Q: What surface of the target does this nanobody cover?

A: A mostly helical patch, with a short loop, on an XRE family transcriptional regulator from Paenibacillus mucilaginosus. The structures and the effects on binding all come from computation, not measurement.

Q: Here is the target: MVGVKKAVIKKEVLLSEMKRKKVLSMKELASNTGISQSTLSLIMNGKRSPGSKVIGSMIAYFECSFERLFFYDTPLTKVNNK

And the starting nanobody: QVQLQESGGGLVQAGGSLRLSCATSTHISSFLTVAWFRQAPGKEREFVAVLNVKLDGTDYANSVKNRFTISRDNAKNTVYLQMNSLKPEDTAVYYCAAVDPFIDYEDPSQYENWGQGTQVTVSS

Predicted complex (target, then binder):
């Protein structure tokens, strides 16, 4: 059974890249990347992990590496209360 | 959680100007978006203007474009709304609110932290 780590976006880096590209709002980012604003909101709030389509679109748009914008969340041993 | 206090409201003649201030309780951080809303009697709060601190991005409701300007002073932890060419229709209680830059800034239901409001009254 393969344990799959989940990608997490680096929010401060995202803001820096948006500023570099002169993208002034999340609404504009959604329009420019083709990612819905609702999907972006869920990802930023931690309610959805970015999938390969979102990751690919962001990397392509900002012309950066995966490691620039994302990291993999390291699983912790959990008490499964949630 | 940012605490907010508005000031600068008052009575002004149509065509006049006012500057509202929104003092924040903490240092203005790059993750802060500050918005102004207004509420006239019997109406819902409506979006007026927003400033994204990191991006230096601004947006305005169509009804106030080219008359109102949002700005900031980081040293004073304060966001301003300069209101020029005021009209009787601008009469309302003006509220500032702060939010994470990653949500829909025009939607008042997305805000948790509001100031108490400052009354602006524009007489004809």

Numbering each chain sequentially, where do they meet?

A: The binder's Phe31 in CDR1, Lys54 and Leu55 in CDR2, and Pro101 and Phe102 in CDR3 gather around target Leu15. Binder Asp56 forms a salt bridge with target Lys19. Each round mutates the best design so far, the incumbent, and is judged against it.

Q: What does N52H do?

A: Asn52, in CDR2, only grazes target Leu24. Predicted binding is about the same with histidine, so the starting design stays. His52 rests against target Ser25, a contact that seems to add little.

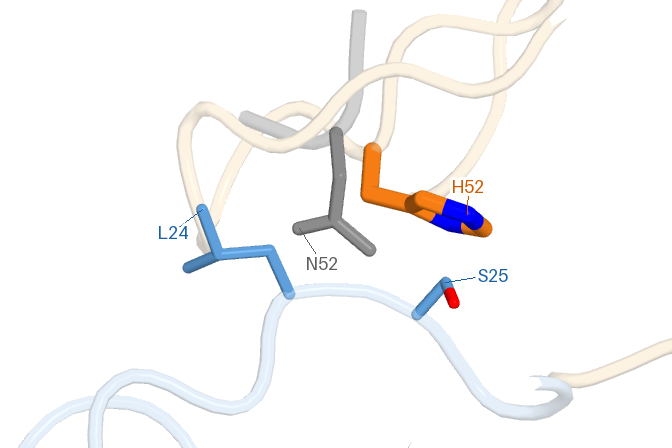
N52H beside target Leu24 and Ser25, with the old side chain gray, the new one orange and target residues blue. Only one of the repeated predictions is pictured each time, with dashes for its possible hydrogen bonds; the text goes by what most predictions agree on, which may be fewer bonds.

Q: How about F31Q+F102Y?

A: Phe31 lies against target Lys11, Glu12 and Leu15, and Phe102 against Lys11, Leu15, Met26 and Met44. The pair underperforms in silico and is dropped. The variant cannot be placed reliably on the target, and this round cannot assign the loss to either mutation.

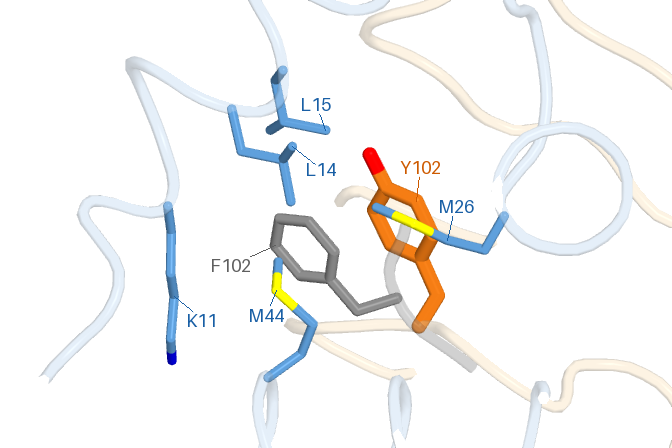
F102Y with target Lys11, Leu14, Leu15, Met26 and Met44.

Q: What happens with P101F?

A: Pro101 sits against target Leu15. The mutation is predicted to boost binding and enters the incumbent. Phe101 only brushes target Asn45, but its neighbour Phe102 now packs against that residue. Since proline restricts the backbone, removing it may let CDR3 settle differently, which could matter more than the new ring.

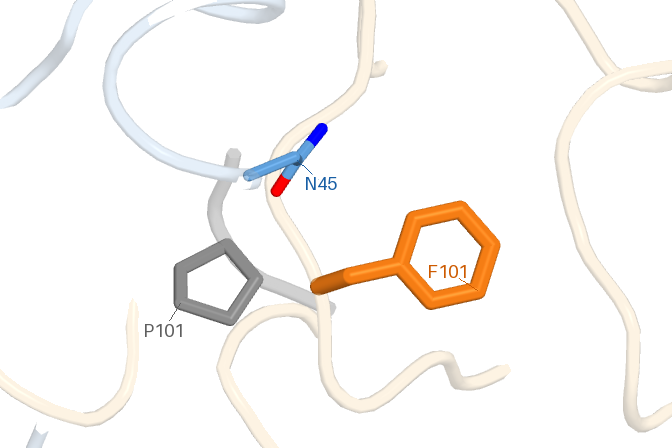
P101F near target Asn45, with the old binder laid onto the new pose.

Q: And E106D, further along CDR3?

A: Glu106 forms a salt bridge with target Lys27. The modelled interaction gets weaker, so glutamate stays. Asp106 hardly reaches the lysine. It has the same charge but is one methylene shorter, which suggests that the bridge depends on length.

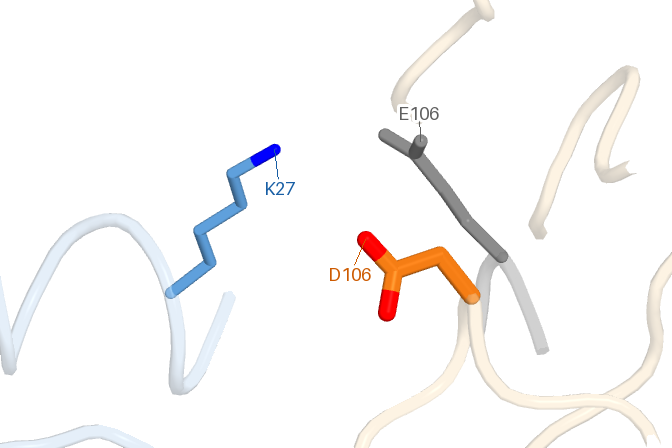
E106D with target Lys27.

Q: What comes of L55N?

A: Leu55 nestles among target Leu15, Met18, Lys19 and Leu24. Asparagine is predicted to diminish binding sharply and is discarded. There is no dependable pose from which to read new contacts, but a small polar amide is probably a poor partner for this largely nonpolar patch.

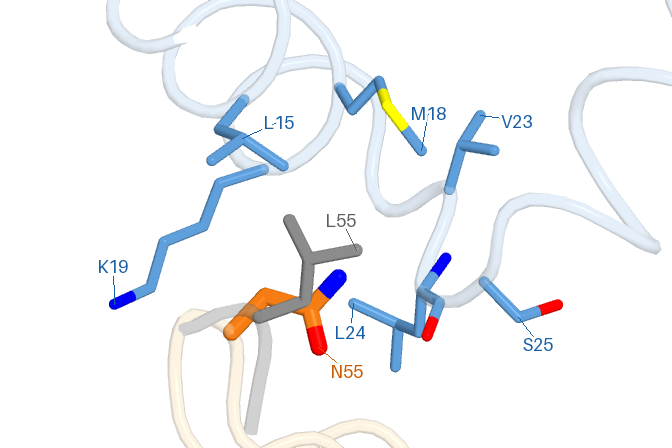
L55N laid onto the earlier design's pose, with target Leu15, Met18, Lys19, Val23, Leu24 and Ser25.

Q: What about F102Y by itself?

A: In the incumbent, Phe102 contacts target Leu15, Met26, Ser41, Met44 and Asn45, with a backbone hydrogen bond to Asn45. Tyrosine outperforms it in silico and is carried forward with P101F. Tyr102 keeps those contacts except Leu15. Elsewhere, binder Lys54 gains a backbone hydrogen bond to target Lys19, while binder Asp56 loses its salt bridge to that lysine.

A hydroxyl-bearing ring may suit a site where methionines meet polar residues. The earlier double mutant may have suffered from F31Q, or from still having Pro101.

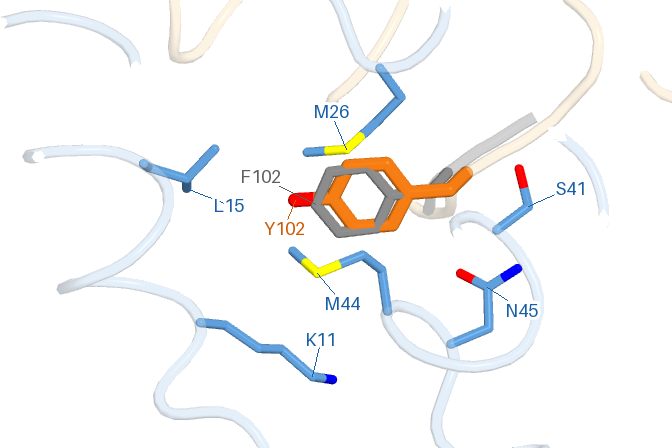
F102Y with target Lys11, Leu15, Met26, Ser41, Met44 and Asn45.

Q: How does F101L+Y105D fare?

A: Both lie in CDR3, where Phe101 skims target Asn45 and Tyr105 leans on target Lys27. The modelled interaction gets stronger, and both mutations are kept. Leu101 packs against Asn45, Asp105 lightly touches target Gln37, and binder Ile103 gains a backbone hydrogen bond to Gln37. The loop may sit more snugly, though neither mutation can be credited alone.

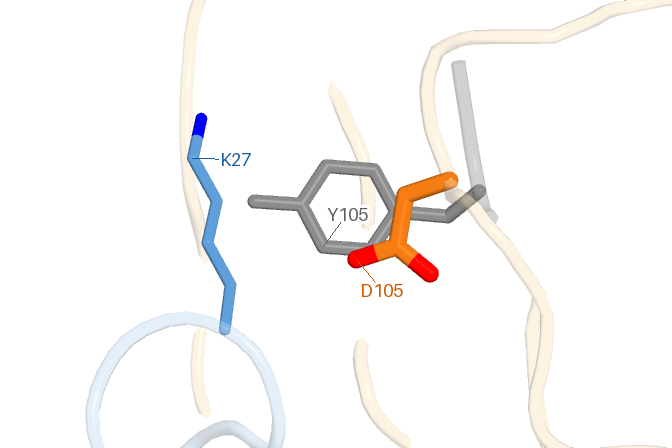
Y105D with target Lys27.

Q: What does L101N+Y102S do?

A: Leu101 meets target Asn45, while Tyr102 covers Met26, Ser41, Met44 and Asn45. This variant underperforms by a wide margin in silico, leaving the incumbent in place. Its position on the target is uncertain. Swapping bulky side chains for smaller polar ones plausibly strips away CDR3's packing, but their separate effects are unknown.

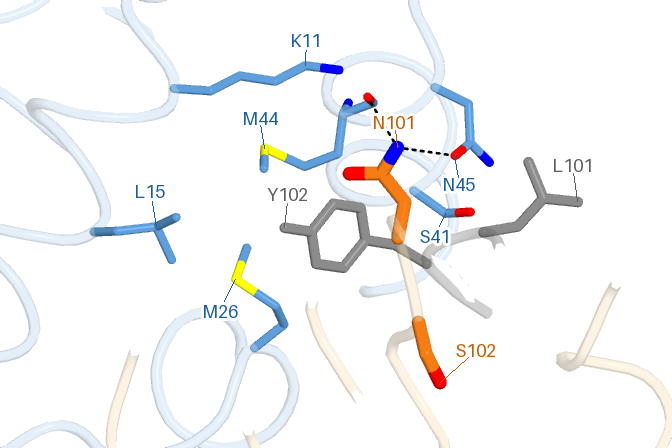
L101N+Y102S with target Lys11, Leu15, Met26, Ser41, Met44 and Asn45.

Q: And N52S, back in CDR2?

A: Asn52 by now rests against target Ser25. The modelled interaction is essentially unchanged, and asparagine remains. Ser52 makes only glancing contact with target Leu24 and Ser25. With histidine also neutral, this position appears to contribute little.

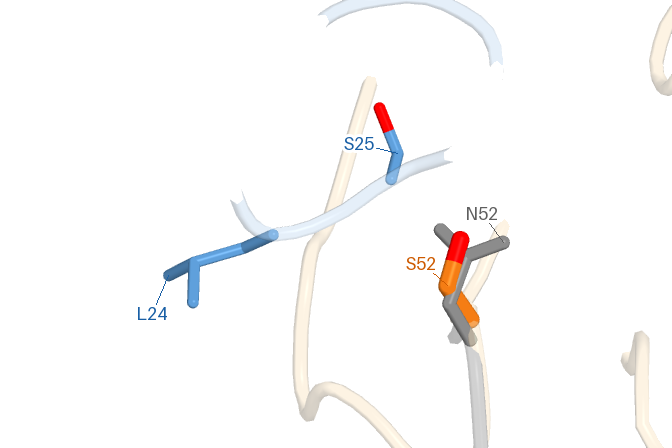
N52S with target Leu24 and Ser25.

Q: What is the effect of L55M?

A: Leu55 now touches target Leu15, Met18, Lys19, Leu24 and Ser25. Methionine is predicted to diminish binding and is not kept. It retains all but Ser25, and binder Lys54 loses its backbone hydrogen bond to target Lys19. Being nonpolar seems insufficient here, as leucine's branched shape may seat CDR2 better than a flexible, unbranched chain.

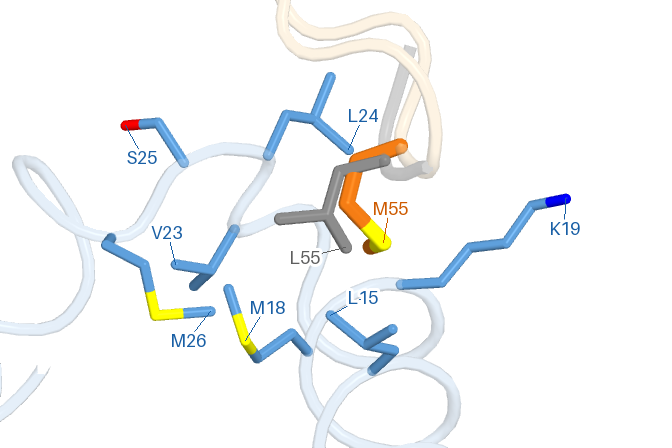
L55M with target Leu15, Met18, Lys19, Val23, Leu24, Ser25 and Met26.

Q: What about the reversal, Y102F?

A: Tyr102 lies across target Met26, Ser41, Met44 and Asn45. Without its hydroxyl the modelled interaction gets weaker, so tyrosine stays. Phe102 keeps those contacts and the backbone hydrogen bond, and even adds target Leu15. The contacts don't explain the loss, though it agrees with the earlier gain from F102Y alone.

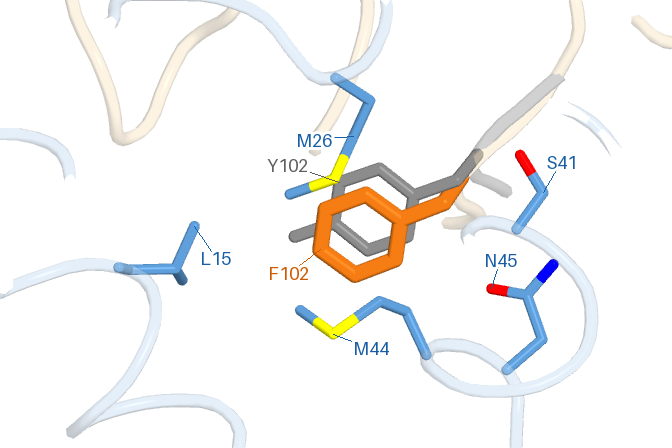
Y102F with target Leu15, Met26, Ser41, Met44 and Asn45.

Q: How does L55Q turn out?

A: Leu55 again starts among target Leu15, Met18, Lys19, Leu24 and Ser25. Glutamine greatly underperforms in silico and is set aside. Gln55 loses Lys19 and Ser25, and the backbone hydrogen bond from binder Lys54 to target Lys19 disappears. Both amides fare worse than methionine, probably because burying a polar group here costs hydrogen bonds to water that the target cannot replace.

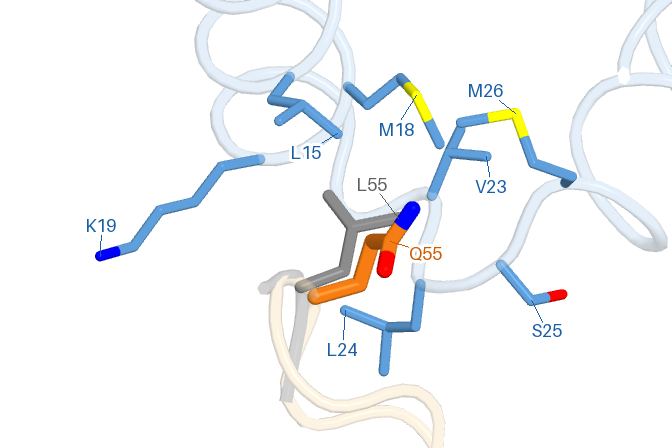
L55Q with target Leu15, Met18, Lys19, Val23, Leu24, Ser25 and Met26.

Q: And L101V?

A: Leu101 packs against target Asn45. Predicted binding holds roughly level, and the incumbent keeps leucine. Val101 only just reaches Asn45, and binder Ile103 loses its backbone hydrogen bond to target Gln37. Apparently neither that bond nor close packing at position 101 is essential.

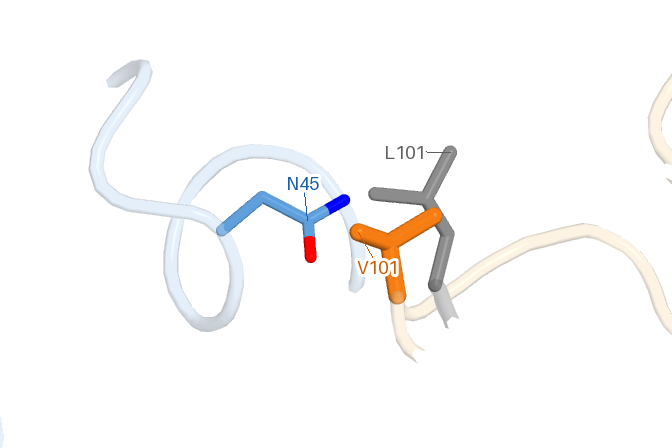
L101V with target Asn45.

Q: What happens with K54I?

A: Lys54 forms a salt bridge with target Glu12, lies against Leu15 and makes the backbone hydrogen bond to Lys19. The mutation is predicted to diminish binding, so lysine is retained. Ile54 keeps only the Leu15 contact. Lysine likely fits because it offers both a hydrocarbon stem for the leucine and a positive tip for the glutamate.

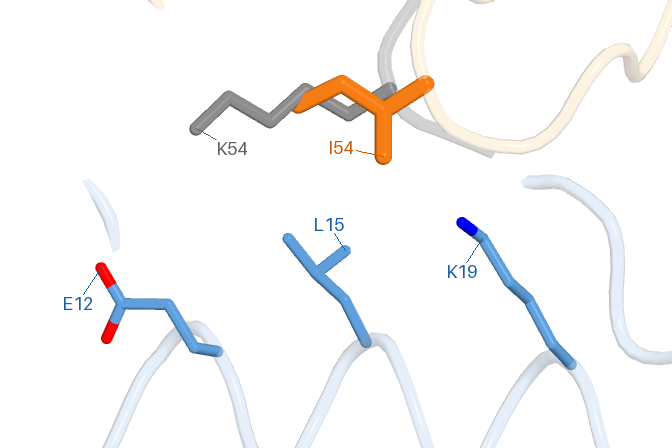
K54I with target Glu12, Leu15 and Lys19.

Q: What does L55V give?

A: Leu55 spans target Leu15, Met18, Lys19, Leu24 and Ser25. With valine the modelled interaction gets weaker, and the incumbent stands. Val55 misses Ser25, and although binder Asn52 gains a hydrogen bond to the backbone of target Leu24, binder Lys54 loses its bond to Lys19. Valine is nonpolar but perhaps too short to fill the site as leucine does.

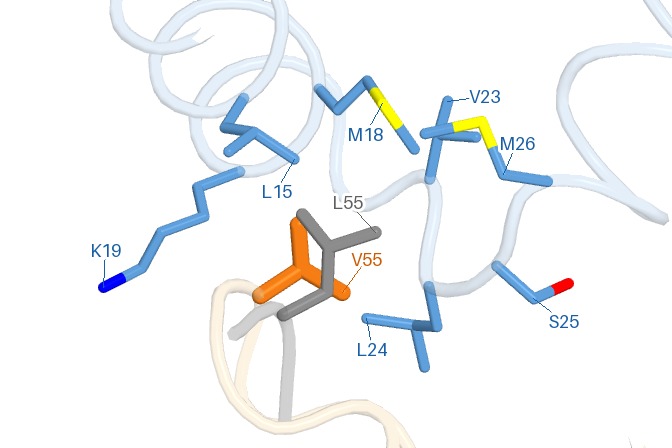
L55V with target Leu15, Met18, Lys19, Val23, Leu24, Ser25 and Met26.

Q: How about D105E?

A: Asp105 makes faint contact with target Gln37. Glutamate is predicted to boost binding and joins the incumbent. Glu105 touches Gln37 just as faintly, so the contacts don't account for the gain. A longer acidic side chain might respond better to the charge of target Lys27, but that is conjecture.

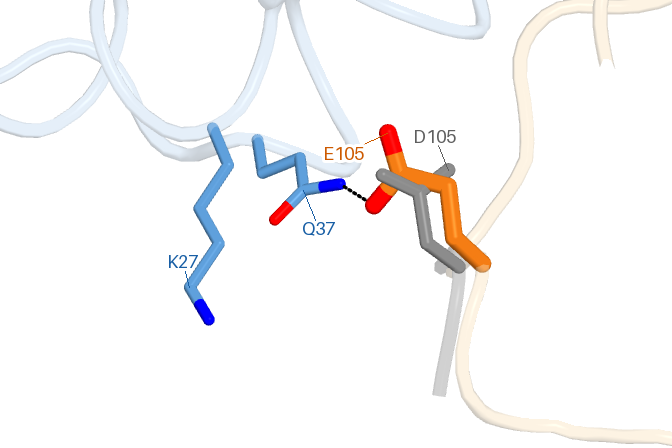
D105E with target Lys27 and Gln37.

Q: Which design comes out best overall?

A: The one carrying P101L+F102Y+Y105E. It far outperforms the starting nanobody in silico, and its interface is predicted with confidence.

Its sequence is: QVQLQESGGGLVQAGGSLRLSCATSTHISSFLTVAWFRQAPGKEREFVAVLNVKLDGTDYANSVKNRFTISRDNAKNTVYLQMNSLKPEDTAVYYCAAVDLYIDEEDPSQYENWGQGTQVTVSS

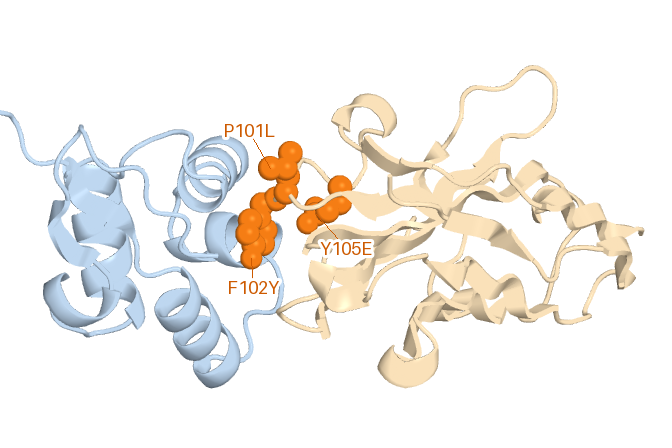
The whole final complex, with the target pale blue, the binder pale orange and the side chains that differ from the start as orange spheres.

Q: So what does this target want from a binder?

A: The predictions favor two packing anchors supported by salt bridges. In CDR2, the anchor is leucine at 55, set among target Leu15, Met18, Lys19, Leu24 and Ser25, with lysine at 54 pairing with target Glu12. In CDR3, it is tyrosine at 102, lying over target Met26, Ser41, Met44 and Asn45, with a modest nonpolar residue such as leucine or valine at 101. Acidic side chains are favored nearby: binder Glu106 bridges to target Lys27, as does the untested Asp59 of CDR2, and glutamate is preferred to aspartate at 105. Position 52 accepts asparagine, histidine or serine.

The predictions argue most strongly against a polar amide at 55 and against small polar residues at 101 and 102 together. They also disfavor methionine or valine at 55, isoleucine at 54, proline at 101, phenylalanine in place of Tyr102, and a shortened acid at 106.